# Designing a minibinder around a loop proline

A proline sits in a surface loop of the target, an aminomethyltransferase folate-binding domain-containing protein, and side chains from the third and fourth helices of a 77-residue minibinder gather around its ring. All structures and binding outcomes here come from a prediction model, not from measurement.

Target sequence: MSERRLLRVTGPEREDFLQGLITNDVSRAPIYAALLSPQGKYLADFFVVPDGDGYLIDVAADQAEDLKRRLSMYKLRAKVEIADDPRPVTRGTGPAPDGAIPDPRDPALGWRGYGVGESDETDWDALRVAHLVPQAGAELVPNDSYILEMGFERLNGVDFRKGCYVGQEVTARMKHKTQLKKGLRRVTLSGAVPPGTPILSGDGREAGVVHTQSDGRGIAYLRFDRVGEGMTADGAAVAVE

Starting binder: MKTLMERALAGEISSRRTLRKLIRELEREYGDDPDFRELMEAYRKRERREKNLKRLVAFAMFVMWSYEQILEARRRQ

Here is the predicted structure of the unmutated complex.
Amino acid sequence: MSERRLLRVTGPEREDFLQGLITNDVSRAPIYAALLSPQGKYLADFFVVPDGDGYLIDVAADQAEDLKRRLSMYKLRAKVEIADDPRPVTRGTGPAPDGAIPDPRDPALGWRGYGVGESDETDWDALRVAHLVPQAGAELVPNDSYILEMGFERLNGVDFRKGCYVGQEVTARMKHKTQLKKGLRRVTLSGAVPPGTPILSGDGREAGVVHTQSDGRGIAYLRFDRVGEGMTADGAAVAVE
Amino acid sequence: MKTLMERALAGEISSRRTLRKLIRELEREYGDDPDFRELMEAYRKRERREKNLKRLVAFAMFVMWSYEQILEARRRQ
Repeated sequence: MSERRLLRVTGPEREDFLQGLITNDVSRAPIYAALLSPQGKYLADFFVVPDGDGYLIDVAADQAEDLKRRLSMYKLRAKVEIADDPRPVTRGTGPAPDGAIPDPRDPALGWRGYGVGESDETDWDALRVAHLVPQAGAELVPNDSYILEMGFERLNGVDFRKGCYVGQEVTARMKHKTQLKKGLRRVTLSGAVPPGTPILSGDGREAGVVHTQSDGRGIAYLRFDRVGEGMTADGAAVAVE
Repeated sequence: MKTLMERALAGEISSRRTLRKLIRELEREYGDDPDFRELMEAYRKRERREKNLKRLVAFAMFVMWSYEQILEARRRQ
């Protein structure tokens, strides 16, 4: 079963349609972007890639049906069509096959292919931990996460100068605050714990949650005012790198 | 909510006046709910900036669908 699925958006209004919904500038595709709720909460993240007379949307497989439904609802009577595309999604960090794109988030994340090439043996959890890259089904929680707390500015997943899109107001307000109060940090762990384990501060208050781990390091979502010495997750020592 | 969504899908919201009337009806029904008020703040800010009626109707429908999901989540608890 594939971890990713493709949707294909066609029709003469396709660019304008996507520009009104997603967090990044479709005219610069291939891009990384998100769909947000009207309240500015993360719903799905994906890549938007030019493909002939349309755009491909590369999305997590378990988000694909919900995303298709949401796009179809927003489409209403616009001159666009939204369909499944059966091409496999491949990725790797070795030599890119012809027709693949570089990952728009970070050059270290290699390439993505759509009906081309074969995925290689890259340890994606290790790479995501090394570069602090969140993922749907792990760090990214629909209807709960905020993309600025999840590093989307650093990962090229949001454009602050484009026109209106769904959820822009809250996202813009968070951008203009002096500092975020919560966000992702890479941490060291003295031992492995289940993903989702709470991180406790030295005084016992909940400071965050540890998610994906690799080789004694992990991605954690932290309340920054509770970070300090003596943090633990299920008895394992936790420290911000 | 269903009235707005059904009319939007049928292409029956052909003026801002009609859309405004439907939105006022929803505000009368749900306006005491803080979650609905938050969604309406987002809607009104977009309404002031959005010149394309089709896009505004689509946004209104997306807003109402989001509220319906909140109500559905409450019923499951």

Each round makes replacements in the incumbent, the best binder so far, and compares the two.

## Round 1: Ala58 to Leu

Ala58, on binder helix 4, rests against target Tyr74 and Leu76. With leucine, predicted binding is weaker. The binder can no longer be placed reliably, perhaps because the larger side chain does not fit.

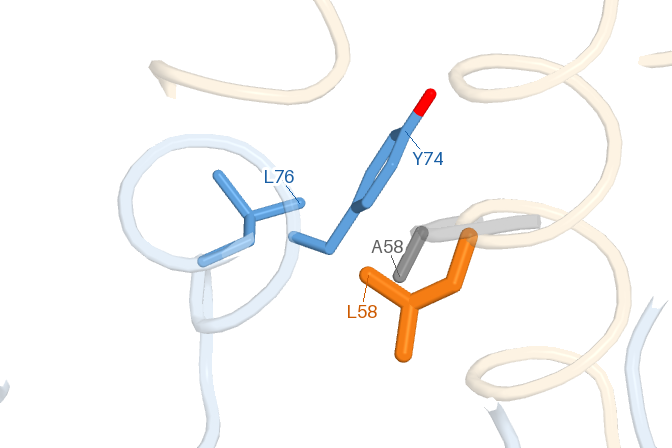
Ala58 to Leu beside target Tyr74 and Leu76, with the old side chain gray, the new one orange and target residues blue. In every panel, a dashed line is a polar contact in that particular model; the text goes by what most predictions agree on, which may be fewer bonds.

## Round 2: Arg55 to Leu, Val63 to Ile

On helix 4, Arg55 forms a salt bridge with target Asp16, while Val63 touches the target's loop proline, Pro38. The pair weakens predicted binding and leaves the binder's position uncertain. Losing the charge pair is a plausible cause, though isoleucine may contribute.

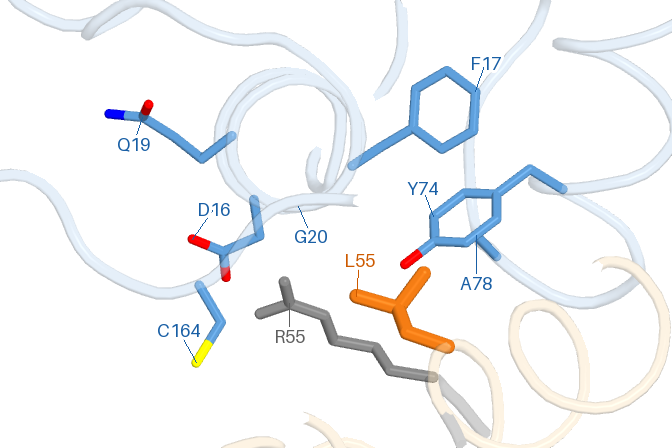
Arg55 to Leu near target Asp16, Gln19 and Gly20.

## Round 3: Trp65 to Met

Trp65, on helix 4, lies against target Arg70 and Met73. Predicted binding is about the same, so the incumbent stays. Methionine keeps both partners while contacts elsewhere shift, suggesting that the aromatic ring is dispensable.

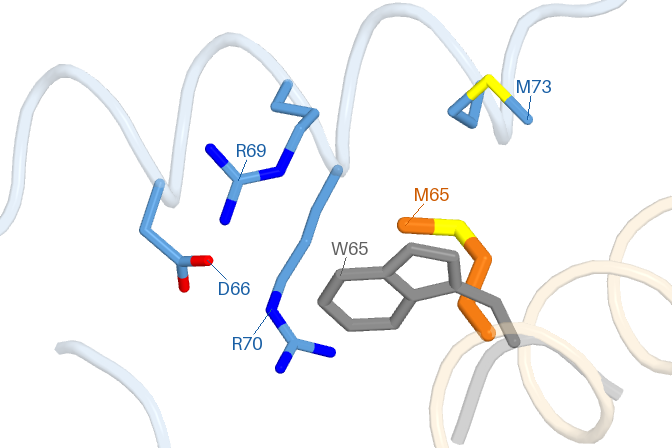
Trp65 to Met beside target Arg70 and Met73.

## Round 4: Val63 to Thr

This replacement swaps a methyl for a hydroxyl where Val63 meets target Pro38. Predicted binding hardly changes, and valine stays. Threonine only grazes the proline, so this particular contact may matter little.

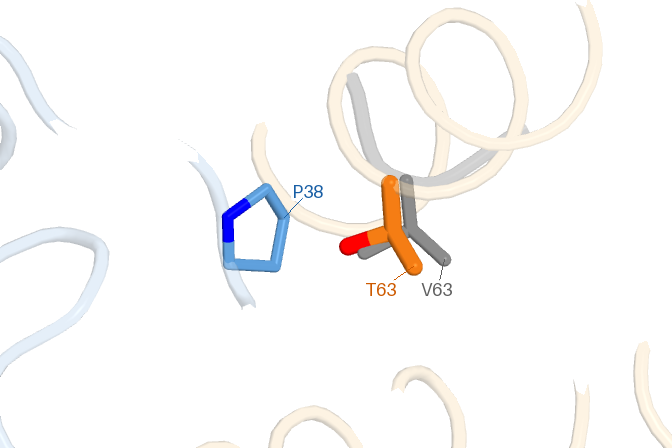
Val63 to Thr beside target Pro38.

## Round 5: Lys45 to Ala, Trp65 to Ala

Lys45, on helix 3, touches target Glu169 but sits near the positive charge of target Arg173. Trp65 covers target Arg70 and Met73. With both trimmed, predicted binding is far stronger, and this variant becomes the incumbent.

Ala45 still touches Glu169, while Ala65 just brushes Met73. Binder Phe62 trades target Arg70 for Leu35 and Leu43, and binder Lys54 pairs with target Glu13. Less charge repulsion and a better seated helix 4 could both help, but neither replacement can take the credit alone.

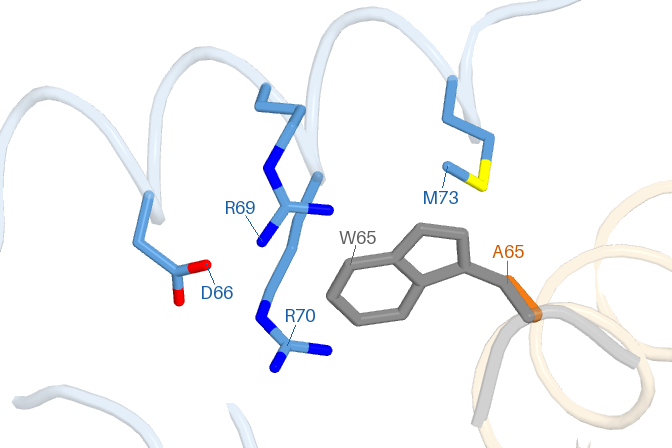
Trp65 to Ala near target Arg70 and Met73.

## Round 6: Glu38 to Tyr

Glu38, on helix 3, leans on Gln39 in the target's proline loop. Tyrosine makes predicted binding far weaker. The ring finds no lasting partner and may be too bulky here, although the lost contact hardly explains so large a drop.

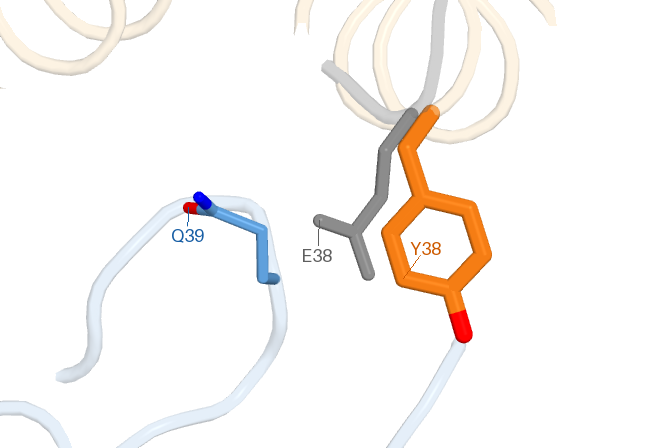
Glu38 to Tyr near target Gln39.

## Round 7: Glu50 to Gln

Glu50, in a binder loop, only skims target Cys164. Predicted binding weakens with the neutral amide. Gln50 makes no stable contact, and target Glu169 leaves binder Ala45 for binder Arg46. The acid may help position nearby arginines, but the contacts offer no clear explanation.

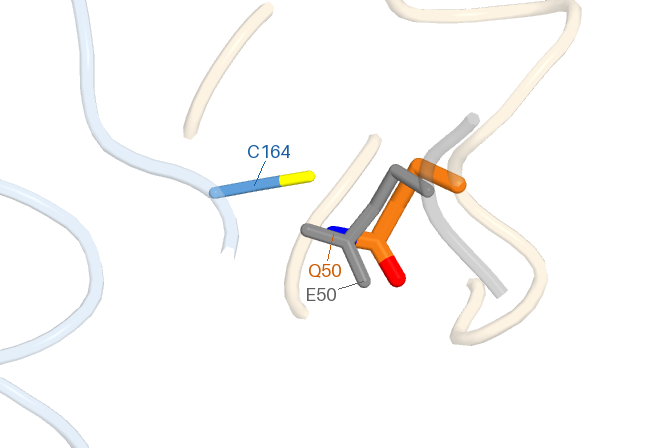
Glu50 to Gln near target Cys164.

## Round 8: Gln69 to Glu

Binder Gln69, on helix 4, lightly touches target Arg69 and Arg70. Glutamate gives stronger predicted binding and is carried forward. It forms a salt bridge with Arg70, and since the two side chains are nearly identical in shape, charge is the likely reason.

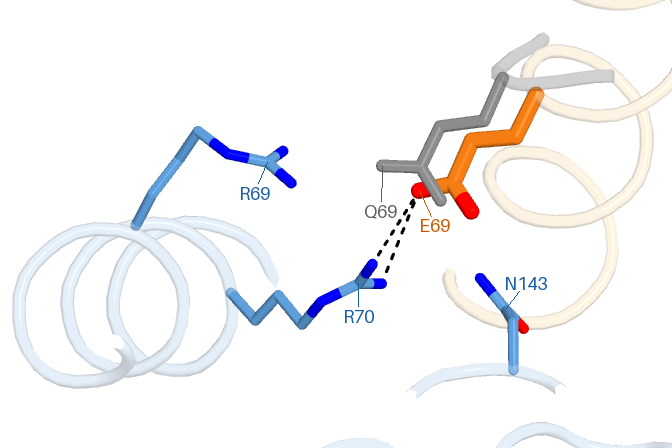
Gln69 to Glu beside target Arg69 and Arg70.

## Round 9: Met5 to Tyr

Met5, on helix 1, has no consistent partner on the target. Predicted binding is essentially unchanged with tyrosine, which is not kept. The ring reaches target Met73 and Leu76, but binder Glu38 loses target Gln39, among other shifts, so gains and losses may cancel.

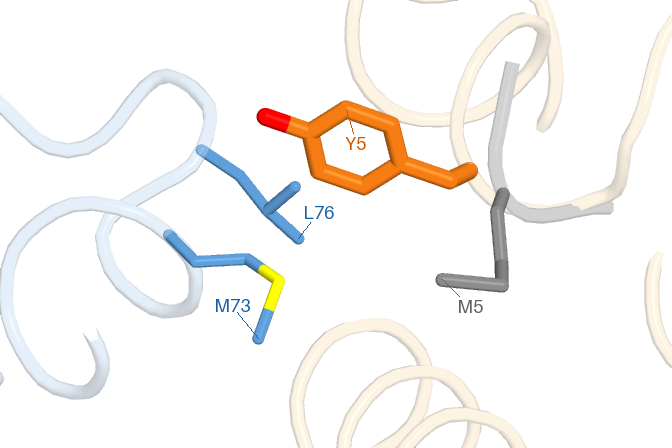
Met5 to Tyr beside target Met73 and Leu76.

## Round 10: Arg44 to Tyr, Ala45 to Arg

On helix 3, Arg44 makes no lasting target contact, and Ala45 touches target Glu169. Together the replacements give weaker predicted binding. Tyr44 stays unengaged, while Arg45 forms a salt bridge with Glu169 but brings positive charge back near target Arg173. Repulsion may outweigh the bridge, though the tyrosine could also be responsible.

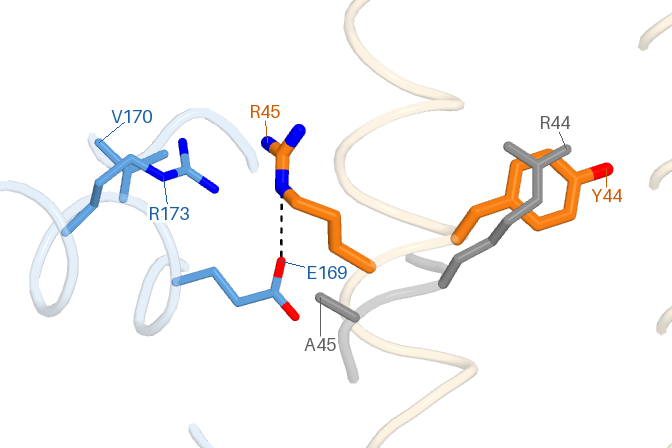
Ala45 to Arg and Arg44 to Tyr near target Glu169 and Arg173.

## Round 11: Arg46 to Phe

Arg46, on helix 3, hydrogen bonds to the backbone of target Gly20 and lies against target Cys164. Predicted binding is weaker with phenylalanine. The ring meets target Cys164 and Tyr165, but that packing apparently cannot replace the hydrogen bond.

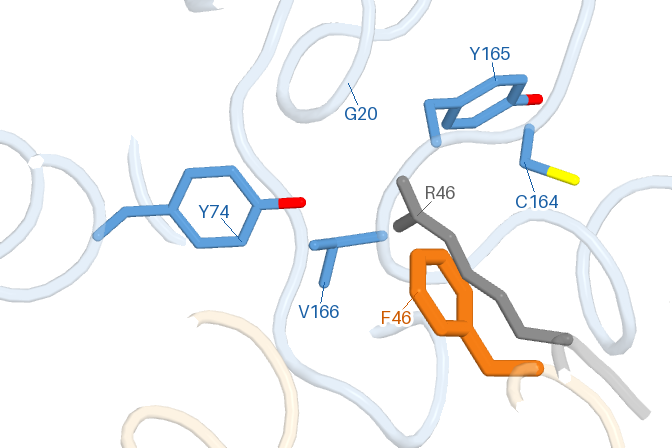
Arg46 to Phe near target Gly20, Cys164 and Tyr165.

## Round 12: Leu9 to Glu, Arg46 to Thr

Leu9, on helix 1, sits against target Leu76, and Arg46 reaches target Gly20 and Cys164. The result is weaker predicted binding. Glu9 only skims target Leu76 and Arg77, and Thr46 loses touch with the target. Either a charge beside a hydrophobic surface or the missing hydrogen bond could explain it.

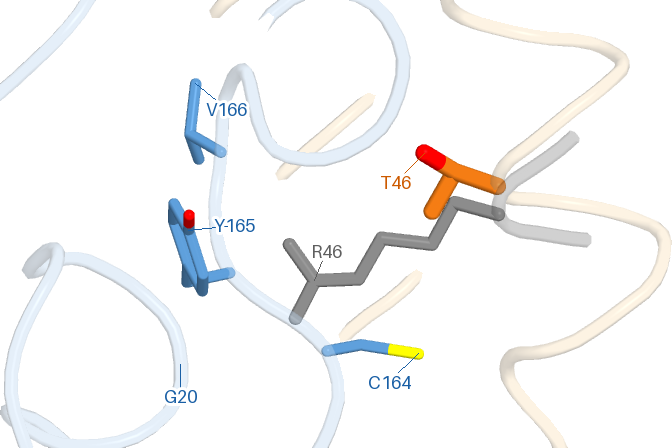
Arg46 to Thr near target Gly20 and Cys164.

## Round 13: Glu69 to Asp

Binder Glu69 pairs with target Arg70, and aspartate offers the same charge on a shorter arm. Predicted binding comes out weaker. Asp69 bridges to both target Arg69 and Arg70, yet binder Phe62 loses target Leu43 and Tyr74. The shorter reach may pull helix 4 away from its preferred packing.

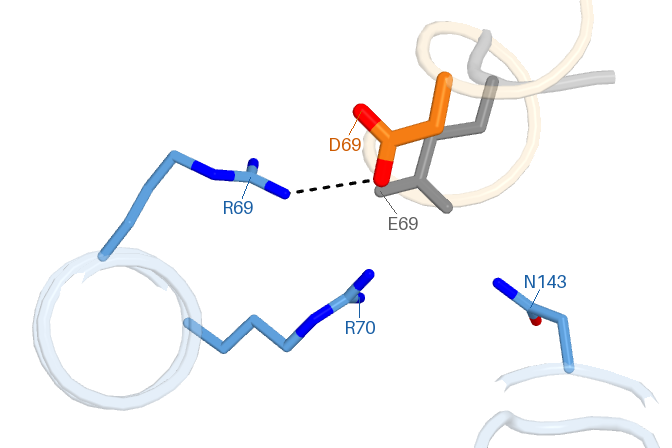
Glu69 to Asp beside target Arg69 and Arg70.

## Round 14: Met61 to Val

Met61, on helix 4, spreads across target Met73, Tyr74 and Leu76. Valine strengthens predicted binding and joins the incumbent. It touches only Leu76, but binder Met5 now reaches Met73 and binder Leu9 gains a backbone hydrogen bond to target Arg77. The smaller side chain may let helix 1 settle closer.

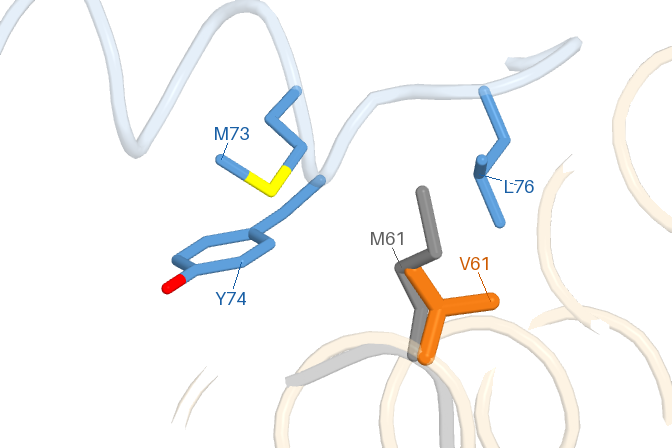
Met61 to Val near target Met73, Tyr74 and Leu76.

## Round 15: Ala45 to Tyr, Glu50 to Phe

Ala45 on helix 3 touches target Glu169, and the binder's loop residue Glu50 grazes target Cys164. With two aromatic rings, predicted binding is far weaker. Tyr45 lies against Glu169 and Phe50 against Cys164, so lost contacts do not explain the drop. Crowding or the loss of the acid might.

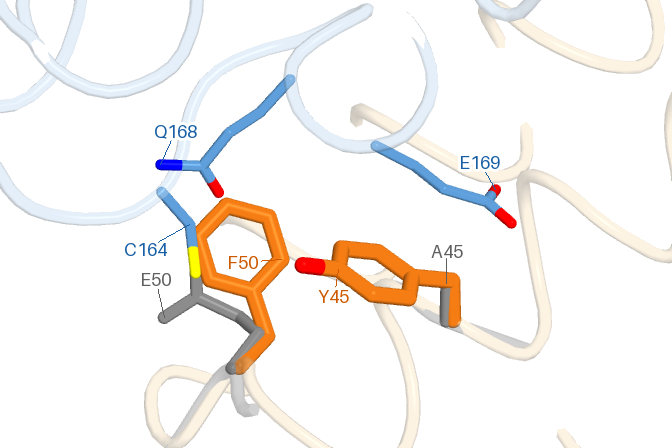
Ala45 to Tyr and Glu50 to Phe near target Cys164, Gln168 and Glu169.

## The highest-ranked design

The best variant carries Lys45 to Ala, Met61 to Val, Trp65 to Ala and Gln69 to Glu. Its predicted binding is far stronger than the starting binder's, and its interface is modelled with confidence.

Final binder: MKTLMERALAGEISSRRTLRKLIRELEREYGDDPDFRELMEAYRARERREKNLKRLVAFAVFVMASYEEILEARRRQ

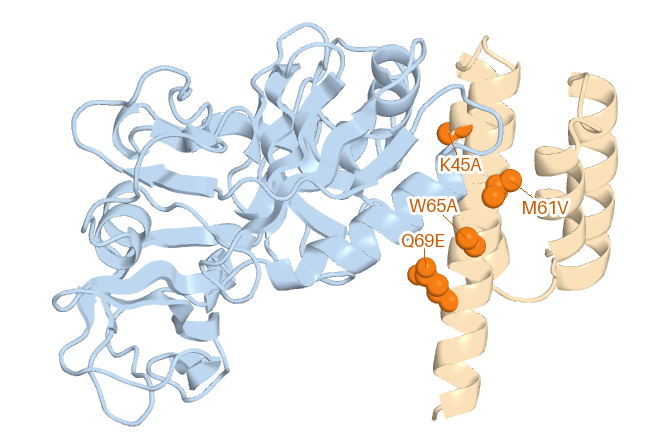
The final complex, with the target pale blue, the binder pale orange and side chains that differ from the start as orange spheres.

## What this target wants

The predictions favor a largely hydrophobic collar around target Pro38, formed by binder Leu39, Ala42, Phe59, Phe62, Val63 and Ser66. Phe62 also reaches target Leu35, Leu43, Tyr74 and Val166. Of this collar, only position 63 is varied, and it tolerates threonine.

Around that core, they favor polar side chains with enough reach: binder Arg46 for the target's Gly20 backbone, binder Glu69 rather than glutamine or aspartate for target Arg69 and Arg70, and probably binder Arg55 for target Asp16. Glutamate is also preferred at binder positions 38 and 50, for less evident reasons.

Small side chains do well elsewhere on the binder: alanine at 58, valine at 61 and, as a pair, alanines at 45 and 65. The predictions argue against bulk at 58, tyrosine at 38 and, more tentatively, positive charge near target Arg173. An added salt bridge or packing contact is best judged alongside what the rest of the interface gives up.